Interviewer: The target is a bacterial iron-sulfur cluster assembly protein: MFDPNKPIVTLTDKAALHVQSLMNKAESDVIGLRVGIKTTGCSGMQYDVQFATEQKPFEDKVEEKGVTLFIDPTAVMFLIGSEMDWQEDKFAARFVFNNPNEIARCGCGESFSVAS

The starting nanobody, numbered sequentially along its chain, is: QVQLQESGGGLVQAGGSLRLSCTTSGFFFIGFIMSWFRQAPGEEREFVGAILVGGLSLDYADSVKGRFTISRDNAKNTFYLQMNSLKTEDTAVYYCARLEYTSLSSGYYVWGQGTQVTVSS

Modelled complex:
Amino acid sequence: MFDPNKPIVTLTDKAALHVQSLMNKAESDVIGLRVGIKTTGCSGMQYDVQFATEQKPFEDKVEEKGVTLFIDPTAVMFLIGSEMDWQEDKFAARFVFNNPNEIARCGCGESFSVAS
Amino acid sequence: QVQLQESGGGLVQAGGSLRLSCTTSGFFFIGFIMSWFRQAPGEEREFVGAILVGGLSLDYADSVKGRFTISRDNAKNTFYLQMNSLKTEDTAVYYCARLEYTSLSSGYYVWGQGTQVTVSS
């Protein structure tokens, strides 16, 4: 069950380092990253990360480890309870969300499906 | 094109210390994630540690925390790994790497050629 005192998404130290790196490259009006969901890939959904210049209505804000995330309300059911990490494989490095509700992940690691 | 060259590897006894260096041709490091990785024979490359140059943020693998320290010298475009209290399991080829983002959620590493570190018992 949802813990109201715990952020809906947590971050590893490695993920926070990479968010800070992206913030250093961002224009001065960027205040954090927005995490959402888009349809694509092998399993039909993919996490989406964008610069945020403002908090949009109904977004959850996560302030952890010196970084700020805004969670798109359409993504909350897919992200609640997940841990954001930065992982590398043989060909690439990327943010991942270790989501306890995830039931499948594409072989490329960018797509997922969840039990609902 | 960024080129990275490691140096400072060699043979050292367990409990000893070694400092690795990573240099780059003409590029400043500020604003980039610079990382150390290592690869033991028959193993996949393993993260050792990283620094966001220009900030105070660092990250280390649990296996090296408290023993390894990453630092830099901006005037020399040089990035260091200080390795103390070395163990035989630290034996590996050590690589420095610069992260190049391809999107806000992904990227790839530009790798150096590696330097061998051998820790004898």

Designer: All structures and binding effects here are computed, not measured.

Interviewer: The first trial swaps the binder's Ser57 to Gln and Ser106 to Tyr. Does that improve or worsen predicted binding?

Designer: It worsens it, so the start remains the current lead. Neither design has a reliably modelled position on the target, so contacts can't explain the effect of these CDR2 and CDR3 swaps.

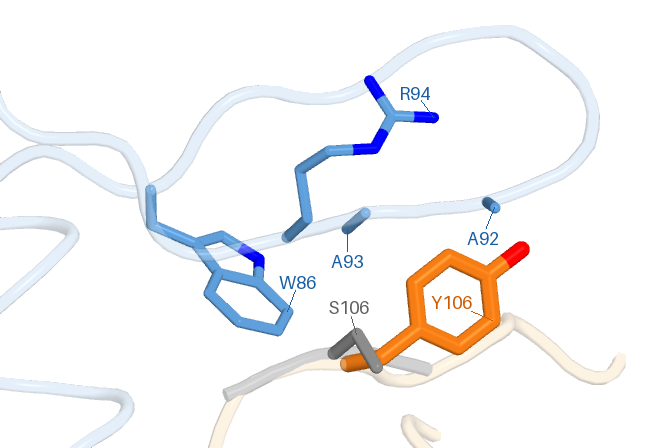
Ser106 to Tyr, with the old side chain gray, the new one orange, and target Trp86, Ala92, Ala93 and Arg94 blue. Throughout, dashed lines are the polar contacts of just the one model drawn; the text follows the consensus of the predictions, so the two can differ.

Interviewer: Which way do Gly31 to Ala in CDR1 and Asp59 to Glu in CDR2 shift affinity?

Designer: Downward, the predictions say, and neither is kept. Both lengthen a side chain without changing its charge, but there is no dependable complex to interpret.

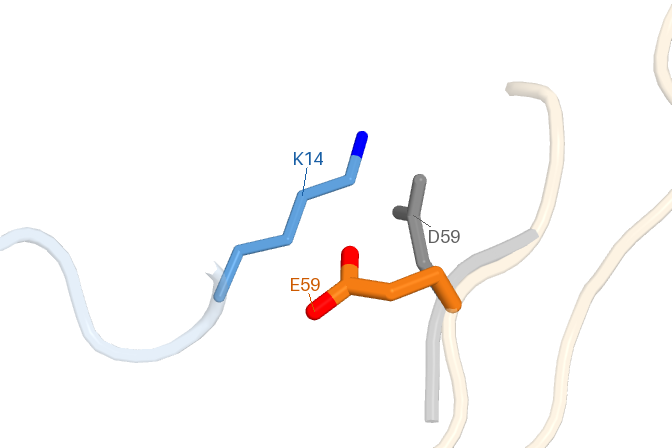
Asp59 to Glu near target Lys14, with the old binder laid onto the new pose.

Interviewer: Could Leu99 to Ile and Tyr109 to Pro, both in CDR3, cost the binder some grip?

Designer: Yes, the predicted grip loosens, so the start stays. Proline restricts the backbone and might distort the loop, though the placement is too uncertain to tell.

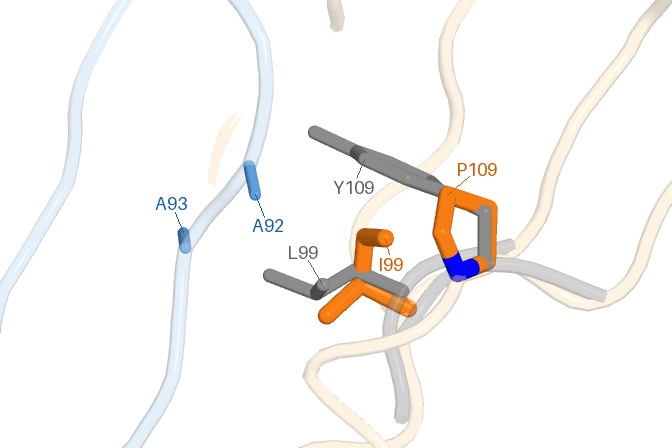
Tyr109 to Pro and Leu99 to Ile near target Ala92 and Ala93, with the old binder laid onto the new pose.

Interviewer: Do Asp59 to Arg and Ser106 to Leu help or hurt?

Designer: They hurt predicted binding and are dropped. One reverses a charge and the other adds a hydrophobic side chain, but again no trustworthy contacts emerge.

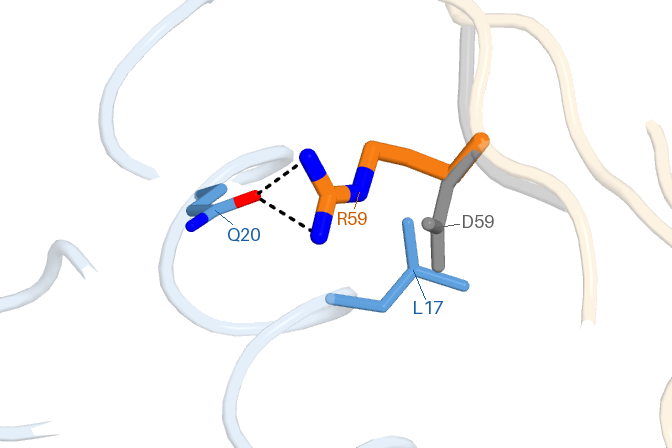
Asp59 to Arg near target Leu17 and Gln20, with the old binder laid onto the new pose.

Interviewer: Where does Leu58 to Tyr, in CDR2, send affinity?

Designer: Downward in the prediction, so leucine stays. With the binder's position still unresolved, I can't say why the larger ring fares worse.

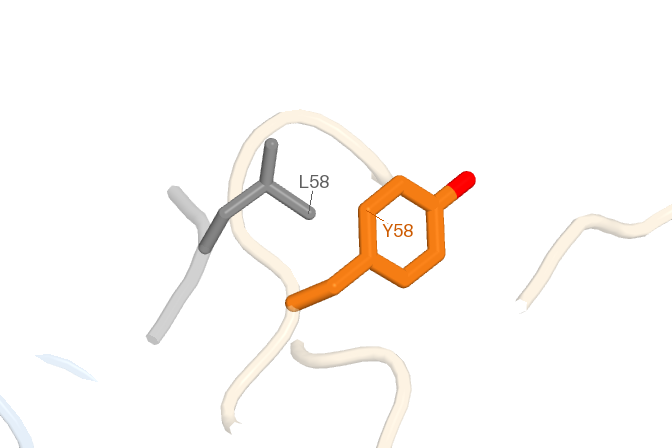
Leu58 to Tyr, with no target residue close enough to draw.

Interviewer: Could Phe32 to Ser, in CDR1, loosen the grip?

Designer: No, the predicted grip tightens, and this becomes the current lead. The binder now takes a well-defined position, with Ser32 just grazing Ser21 and Lys25 on a target helix. Since serine contributes so little contact, I infer that the gain comes from removing a ring that obstructs the fit or misshapes the loop.

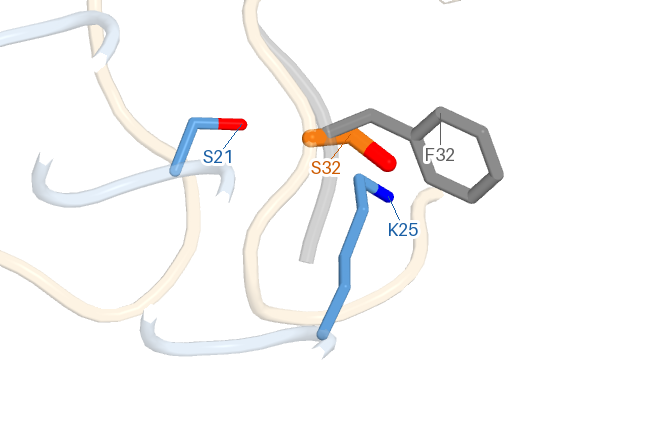
Phe32 to Ser beside target Ser21 and Lys25.

Interviewer: Do Ile33 to Leu and Ser57 to Val improve or worsen binding?

Designer: They worsen predicted binding greatly, and the current lead stands. There, Ile33 rests against the target's Leu17, His18 and Ser21, while Ser57 hydrogen-bonds to its Gln20. The variant has no reliable placement. Valine lacks serine's hydroxyl and leucine branches differently from isoleucine, so either could be responsible.

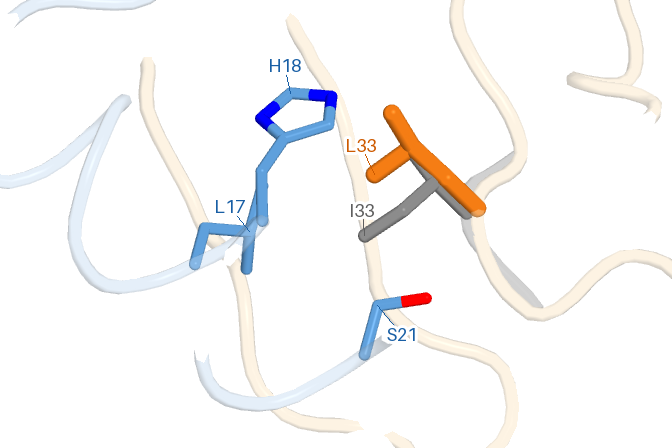
Ile33 to Leu near target Leu17, His18 and Ser21, with the variant laid onto the earlier pose.

Interviewer: Predict how Phe28 to Leu and Phe29 to Ser shift affinity.

Designer: Upward; affinity is expected to rise, and both join the current lead. Neither CDR1 phenylalanine holds a lasting contact with the target, nor does Leu28, but Ser29 hydrogen-bonds to target Lys25. A small polar residue plausibly suits that charged neighbour, although the two swaps aren't tested separately.

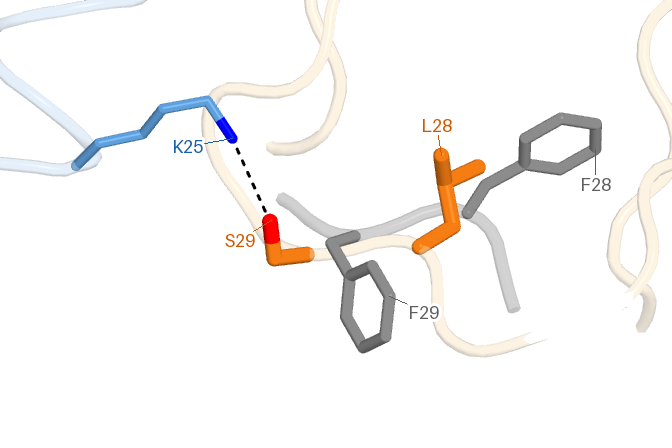
Phe29 to Ser and Phe28 to Leu, with target Lys25.

Interviewer: Could Gly31 to Phe and Leu52 to Met cost some grip?

Designer: Yes, the predicted grip loosens sharply, so both are discarded. In the current lead, Gly31's backbone hydrogen-bonds to target Ser21, and Leu52 in CDR2 lies against target Gln20 and Ser21. The variant loses its defined position. A ring may not fit where the backbone comes so close, but methionine could also contribute.

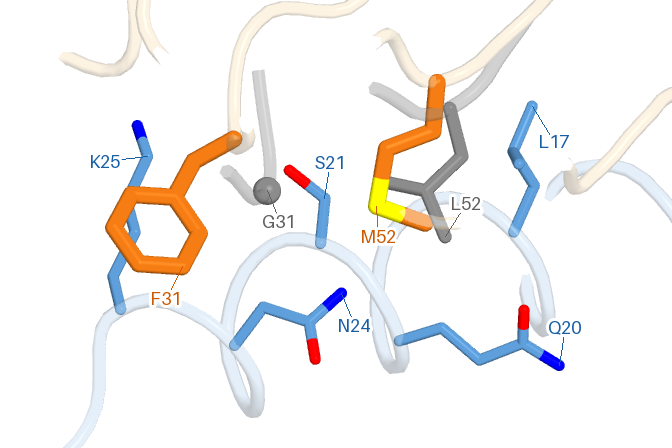
Leu52 to Met and Gly31 to Phe near target Leu17, Gln20, Ser21, Asn24 and Lys25.

Interviewer: Is binding better or worse with Ser57 to Phe and Thr102 to Pro?

Designer: Far worse, as modelled, and neither is kept. Phenylalanine can't reproduce Ser57's hydrogen bond to target Gln20. Thr102 has no persistent target contact, but proline there could bend CDR3. The variant can't be placed reliably, so both explanations are tentative.

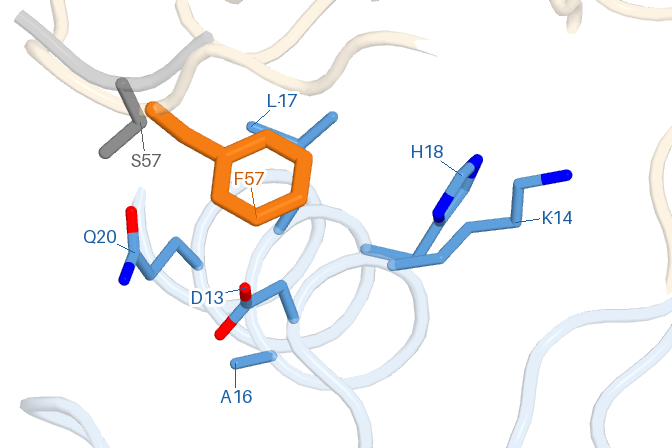
Ser57 to Phe near target Asp13, Leu17 and Gln20, with the variant laid onto the earlier pose.

Interviewer: Which direction does affinity take with Asp59 to Gln and Tyr109 to Phe?

Designer: Upward in the prediction, making this the current lead. Asp59 touches target Lys14 but sits near the similarly negative Asp13. Neutral Gln59 contacts both, plus Leu17, which may relieve repulsion. Phe109 gives up tyrosine's hydrogen bonds to target Trp86 and Glu88 and its contact with Ala93, while staying against Glu88. Elsewhere, the binder's Arg45 and Trp111 gain contact with target Lys90, Trp111 also bonding to its backbone, and Leu52 loses target Gln20. Neither swap can take the credit alone.

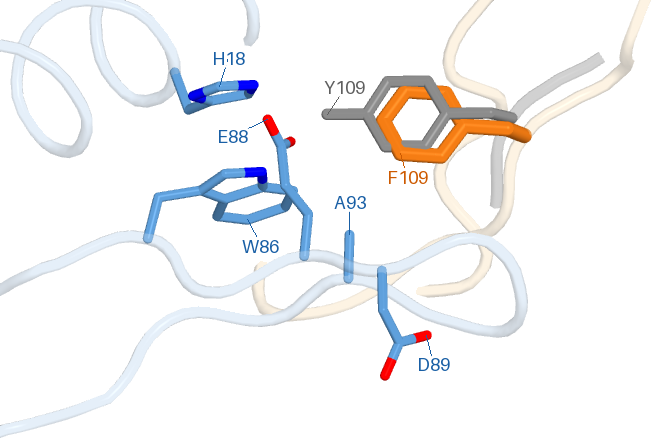
Tyr109 to Phe among target His18, Trp86, Glu88, Asp89 and Ala93.

Interviewer: Might Gly31 to His and Leu104 to Ile weaken the hold?

Designer: Yes, the predicted hold weakens greatly, and the current lead stays. Its Leu104, in CDR3, nestles against the target strand at Val49, Gln50 and Phe51. The variant has no settled placement. Histidine may crowd the backbone bond from position 31 to target Ser21, or isoleucine may fit the strand poorly.

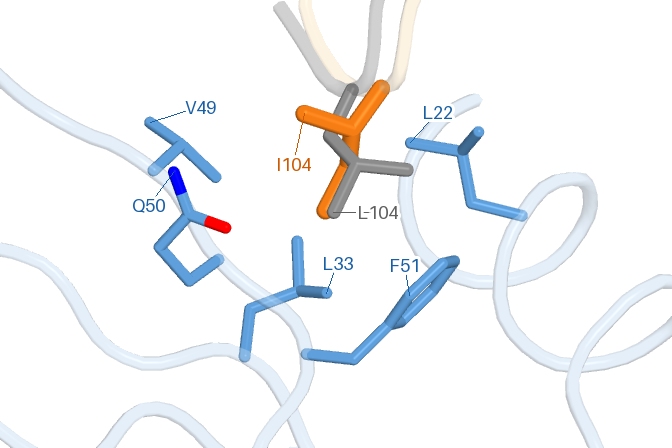
Leu104 to Ile among target Leu22, Leu33, Val49, Gln50 and Phe51.

Interviewer: Does Leu52 to Gly alone improve or worsen binding?

Designer: It worsens predicted binding severely, so leucine stays. Glycine removes the side chain that meets target Ser21, and the complex becomes uncertain. Leucine probably supplies both packing against the helix and support for CDR2.

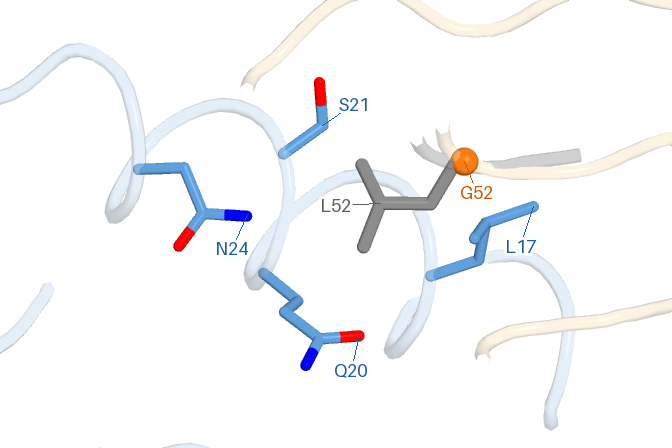
Leu52 to Gly facing target Leu17, Gln20, Ser21 and Asn24.

Interviewer: How do Leu99 to Ile and Gly107 to Ser move affinity?

Designer: Steeply downward, by prediction, and both are dropped. In the current lead, Leu99 leans on target Trp86, and Gly107 forms a backbone-to-backbone hydrogen bond with target Ala93. No dependable arrangement survives the swaps. Serine might disturb that close pairing, or isoleucine's branch near the backbone might shift the loop.

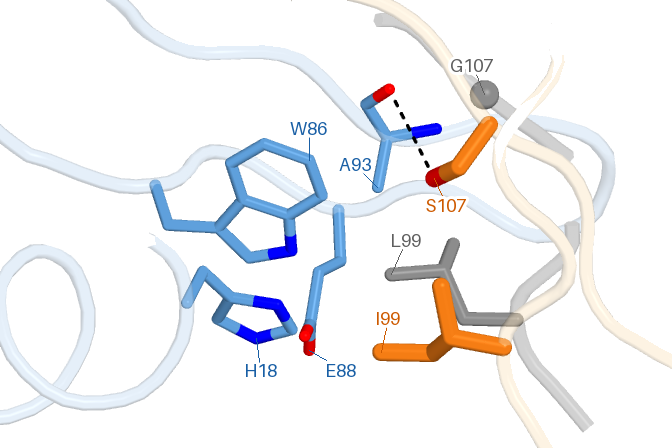
Gly107 to Ser and Leu99 to Ile near target His18, Trp86, Glu88 and Ala93.

Interviewer: Could Ile30 to Ser and Leu58 to Thr cost any grip?

Designer: No, the modelled grip tightens, and both enter the current lead. Ser30 keeps isoleucine's contact with target Asn24 and adds a hydrogen bond to it through the binder's backbone. Position 58 makes no consistent contact either way. Leu52 regains target Gln20, while Ser57 loses its bond to that residue, and Gln59 and Tyr101 lose packing against target Leu17 and His18, respectively. A smaller residue may let CDR1 settle better, but threonine's share is unknown.

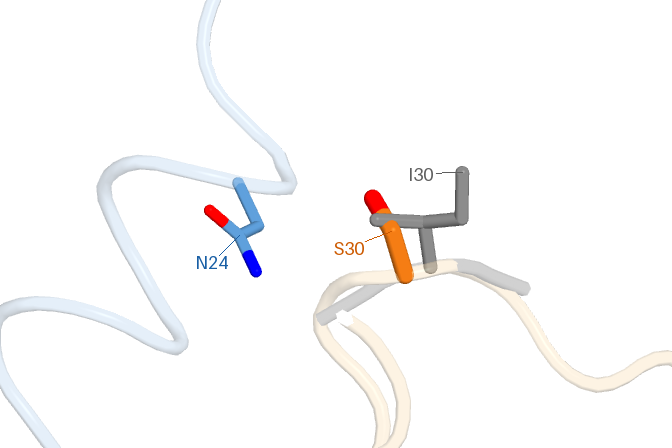
Ile30 to Ser beside target Asn24.

Interviewer: Do Leu99 to Tyr and Ser105 to Asp improve or worsen binding?

Designer: They worsen predicted binding by a wide margin, so neither is kept. Tyr99 retains target Trp86, adds His18 and Ala93, and bonds to Ala93's backbone. Asp105 keeps serine's contact with target Val49 and backbone bond with Phe95, and now also presses against Phe95. Elsewhere, Gln59 and Tyr101 gain contacts, while Ser30 and Arg45 lose packing. The contacts don't readily explain so large a drop, though a charge beside hydrophobic residues or a crowded tyrosine could be costly.

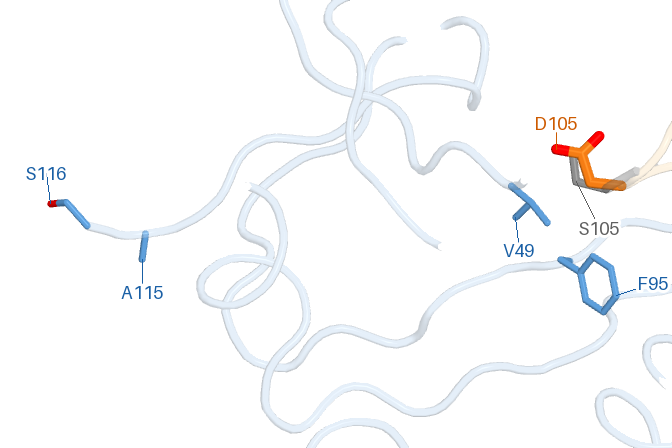
Ser105 to Asp near target Val49, Phe95, Ala115 and Ser116.

Interviewer: Which way does Leu52 to Phe shift affinity?

Designer: Far downward in the prediction, leaving the current lead in place. Leu52 fits against target Leu17, Gln20 and Ser21, whereas the variant has no clear position. Since glycine also fares badly, this spot seems to need a particular size and shape.

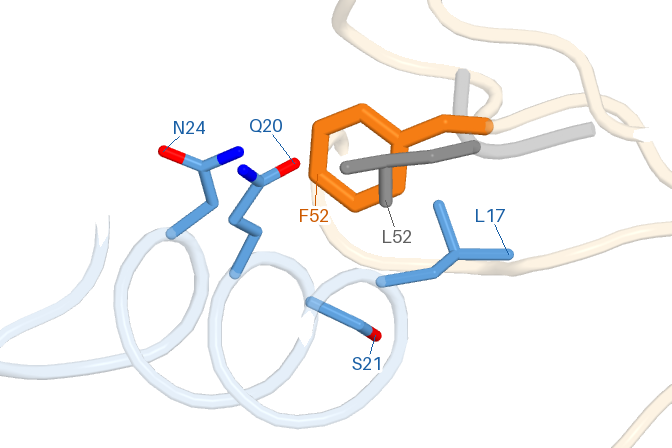
Leu52 to Phe facing target Leu17, Gln20, Ser21 and Asn24.

Interviewer: Could Ser105 to Met loosen the grip?

Designer: No, the predicted grip stays about as before, and serine is retained. Methionine preserves the contact with target Val49 and the backbone bond with Phe95, adding packing against Tyr47, Asp48 and Phe95. The cost of ordering a flexible side chain may offset that extra surface.

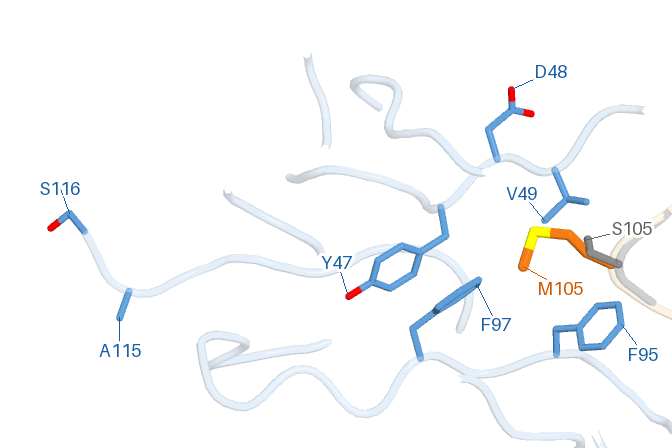
Ser105 to Met near target Tyr47, Asp48, Val49 and Phe95.

Interviewer: Does Thr58 to Val improve or worsen binding?

Designer: Neither; it looks neutral in the prediction, so threonine stays. Neither residue steadily touches the target, which suggests the hydroxyl matters little. Contact with target Leu17 passes from Leu52 to Gln59, and Ser30 loses its packing against target Asn24.

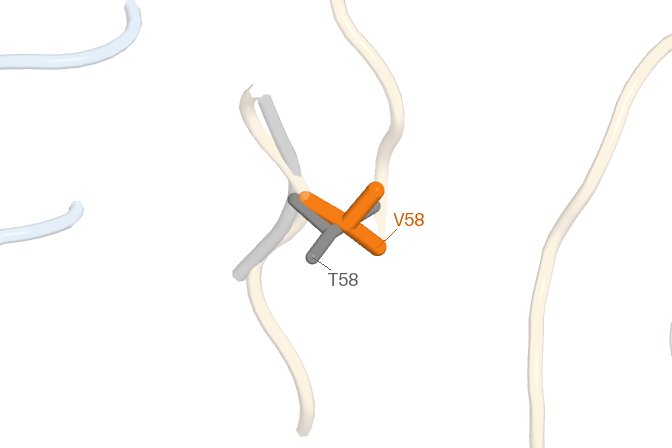
Thr58 to Val, with no target residue close enough to draw.

Interviewer: Which design comes out best overall?

Designer: The one carrying Phe28 to Leu, Phe29 to Ser, Ile30 to Ser, Phe32 to Ser, Leu58 to Thr, Asp59 to Gln and Tyr109 to Phe. It is predicted to bind far better than the start, with a confidently modelled interface.

Its sequence is: QVQLQESGGGLVQAGGSLRLSCTTSGFLSSGSIMSWFRQAPGEEREFVGAILVGGLSTQYADSVKGRFTISRDNAKNTFYLQMNSLKTEDTAVYYCARLEYTSLSSGYFVWGQGTQVTVSS

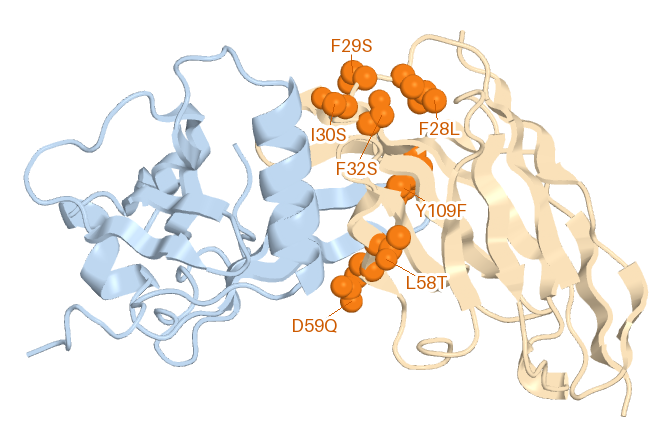
The whole final complex, with the target pale blue, the binder pale orange, and side chains that differ from the start as orange spheres.

Interviewer: What does this target want from a binder?

Designer: Along the target helix, the predictions favor small residues in CDR1. Ser30 and Gly31 offer backbone hydrogen bonds to target Asn24 and Ser21, and serine is preferred to phenylalanine at binder position 32. Medium-sized hydrophobic side chains, Ile33 and Leu52, cover target Leu17 and Ser21. Neutral Gln59 meets target Asp13 and Lys14, and Tyr101 hydrogen-bonds to target Ser21 and the backbone of His18.

Along the strands, they favor hydrophobic packing with backbone pairing. The binder's Leu99 meets Trp86, its Leu104 covers Val49 through Phe51, and its Ser105 and Gly107 pair with Phe95 and Ala93. Phe109 and the framework's Phe37 and Phe47 lie against target Glu88, while Trp111 holds the target loop at Lys90.

The predictions argue against glycine or phenylalanine at binder position 52. Enlarging Gly31 or Gly107, replacing Ser57 or Leu99, and putting proline or Asp105 in CDR3 also look risky, although that evidence comes only from paired swaps. They favor a close fit of small and medium side chains, and extra contacts alone don't ensure better predicted binding.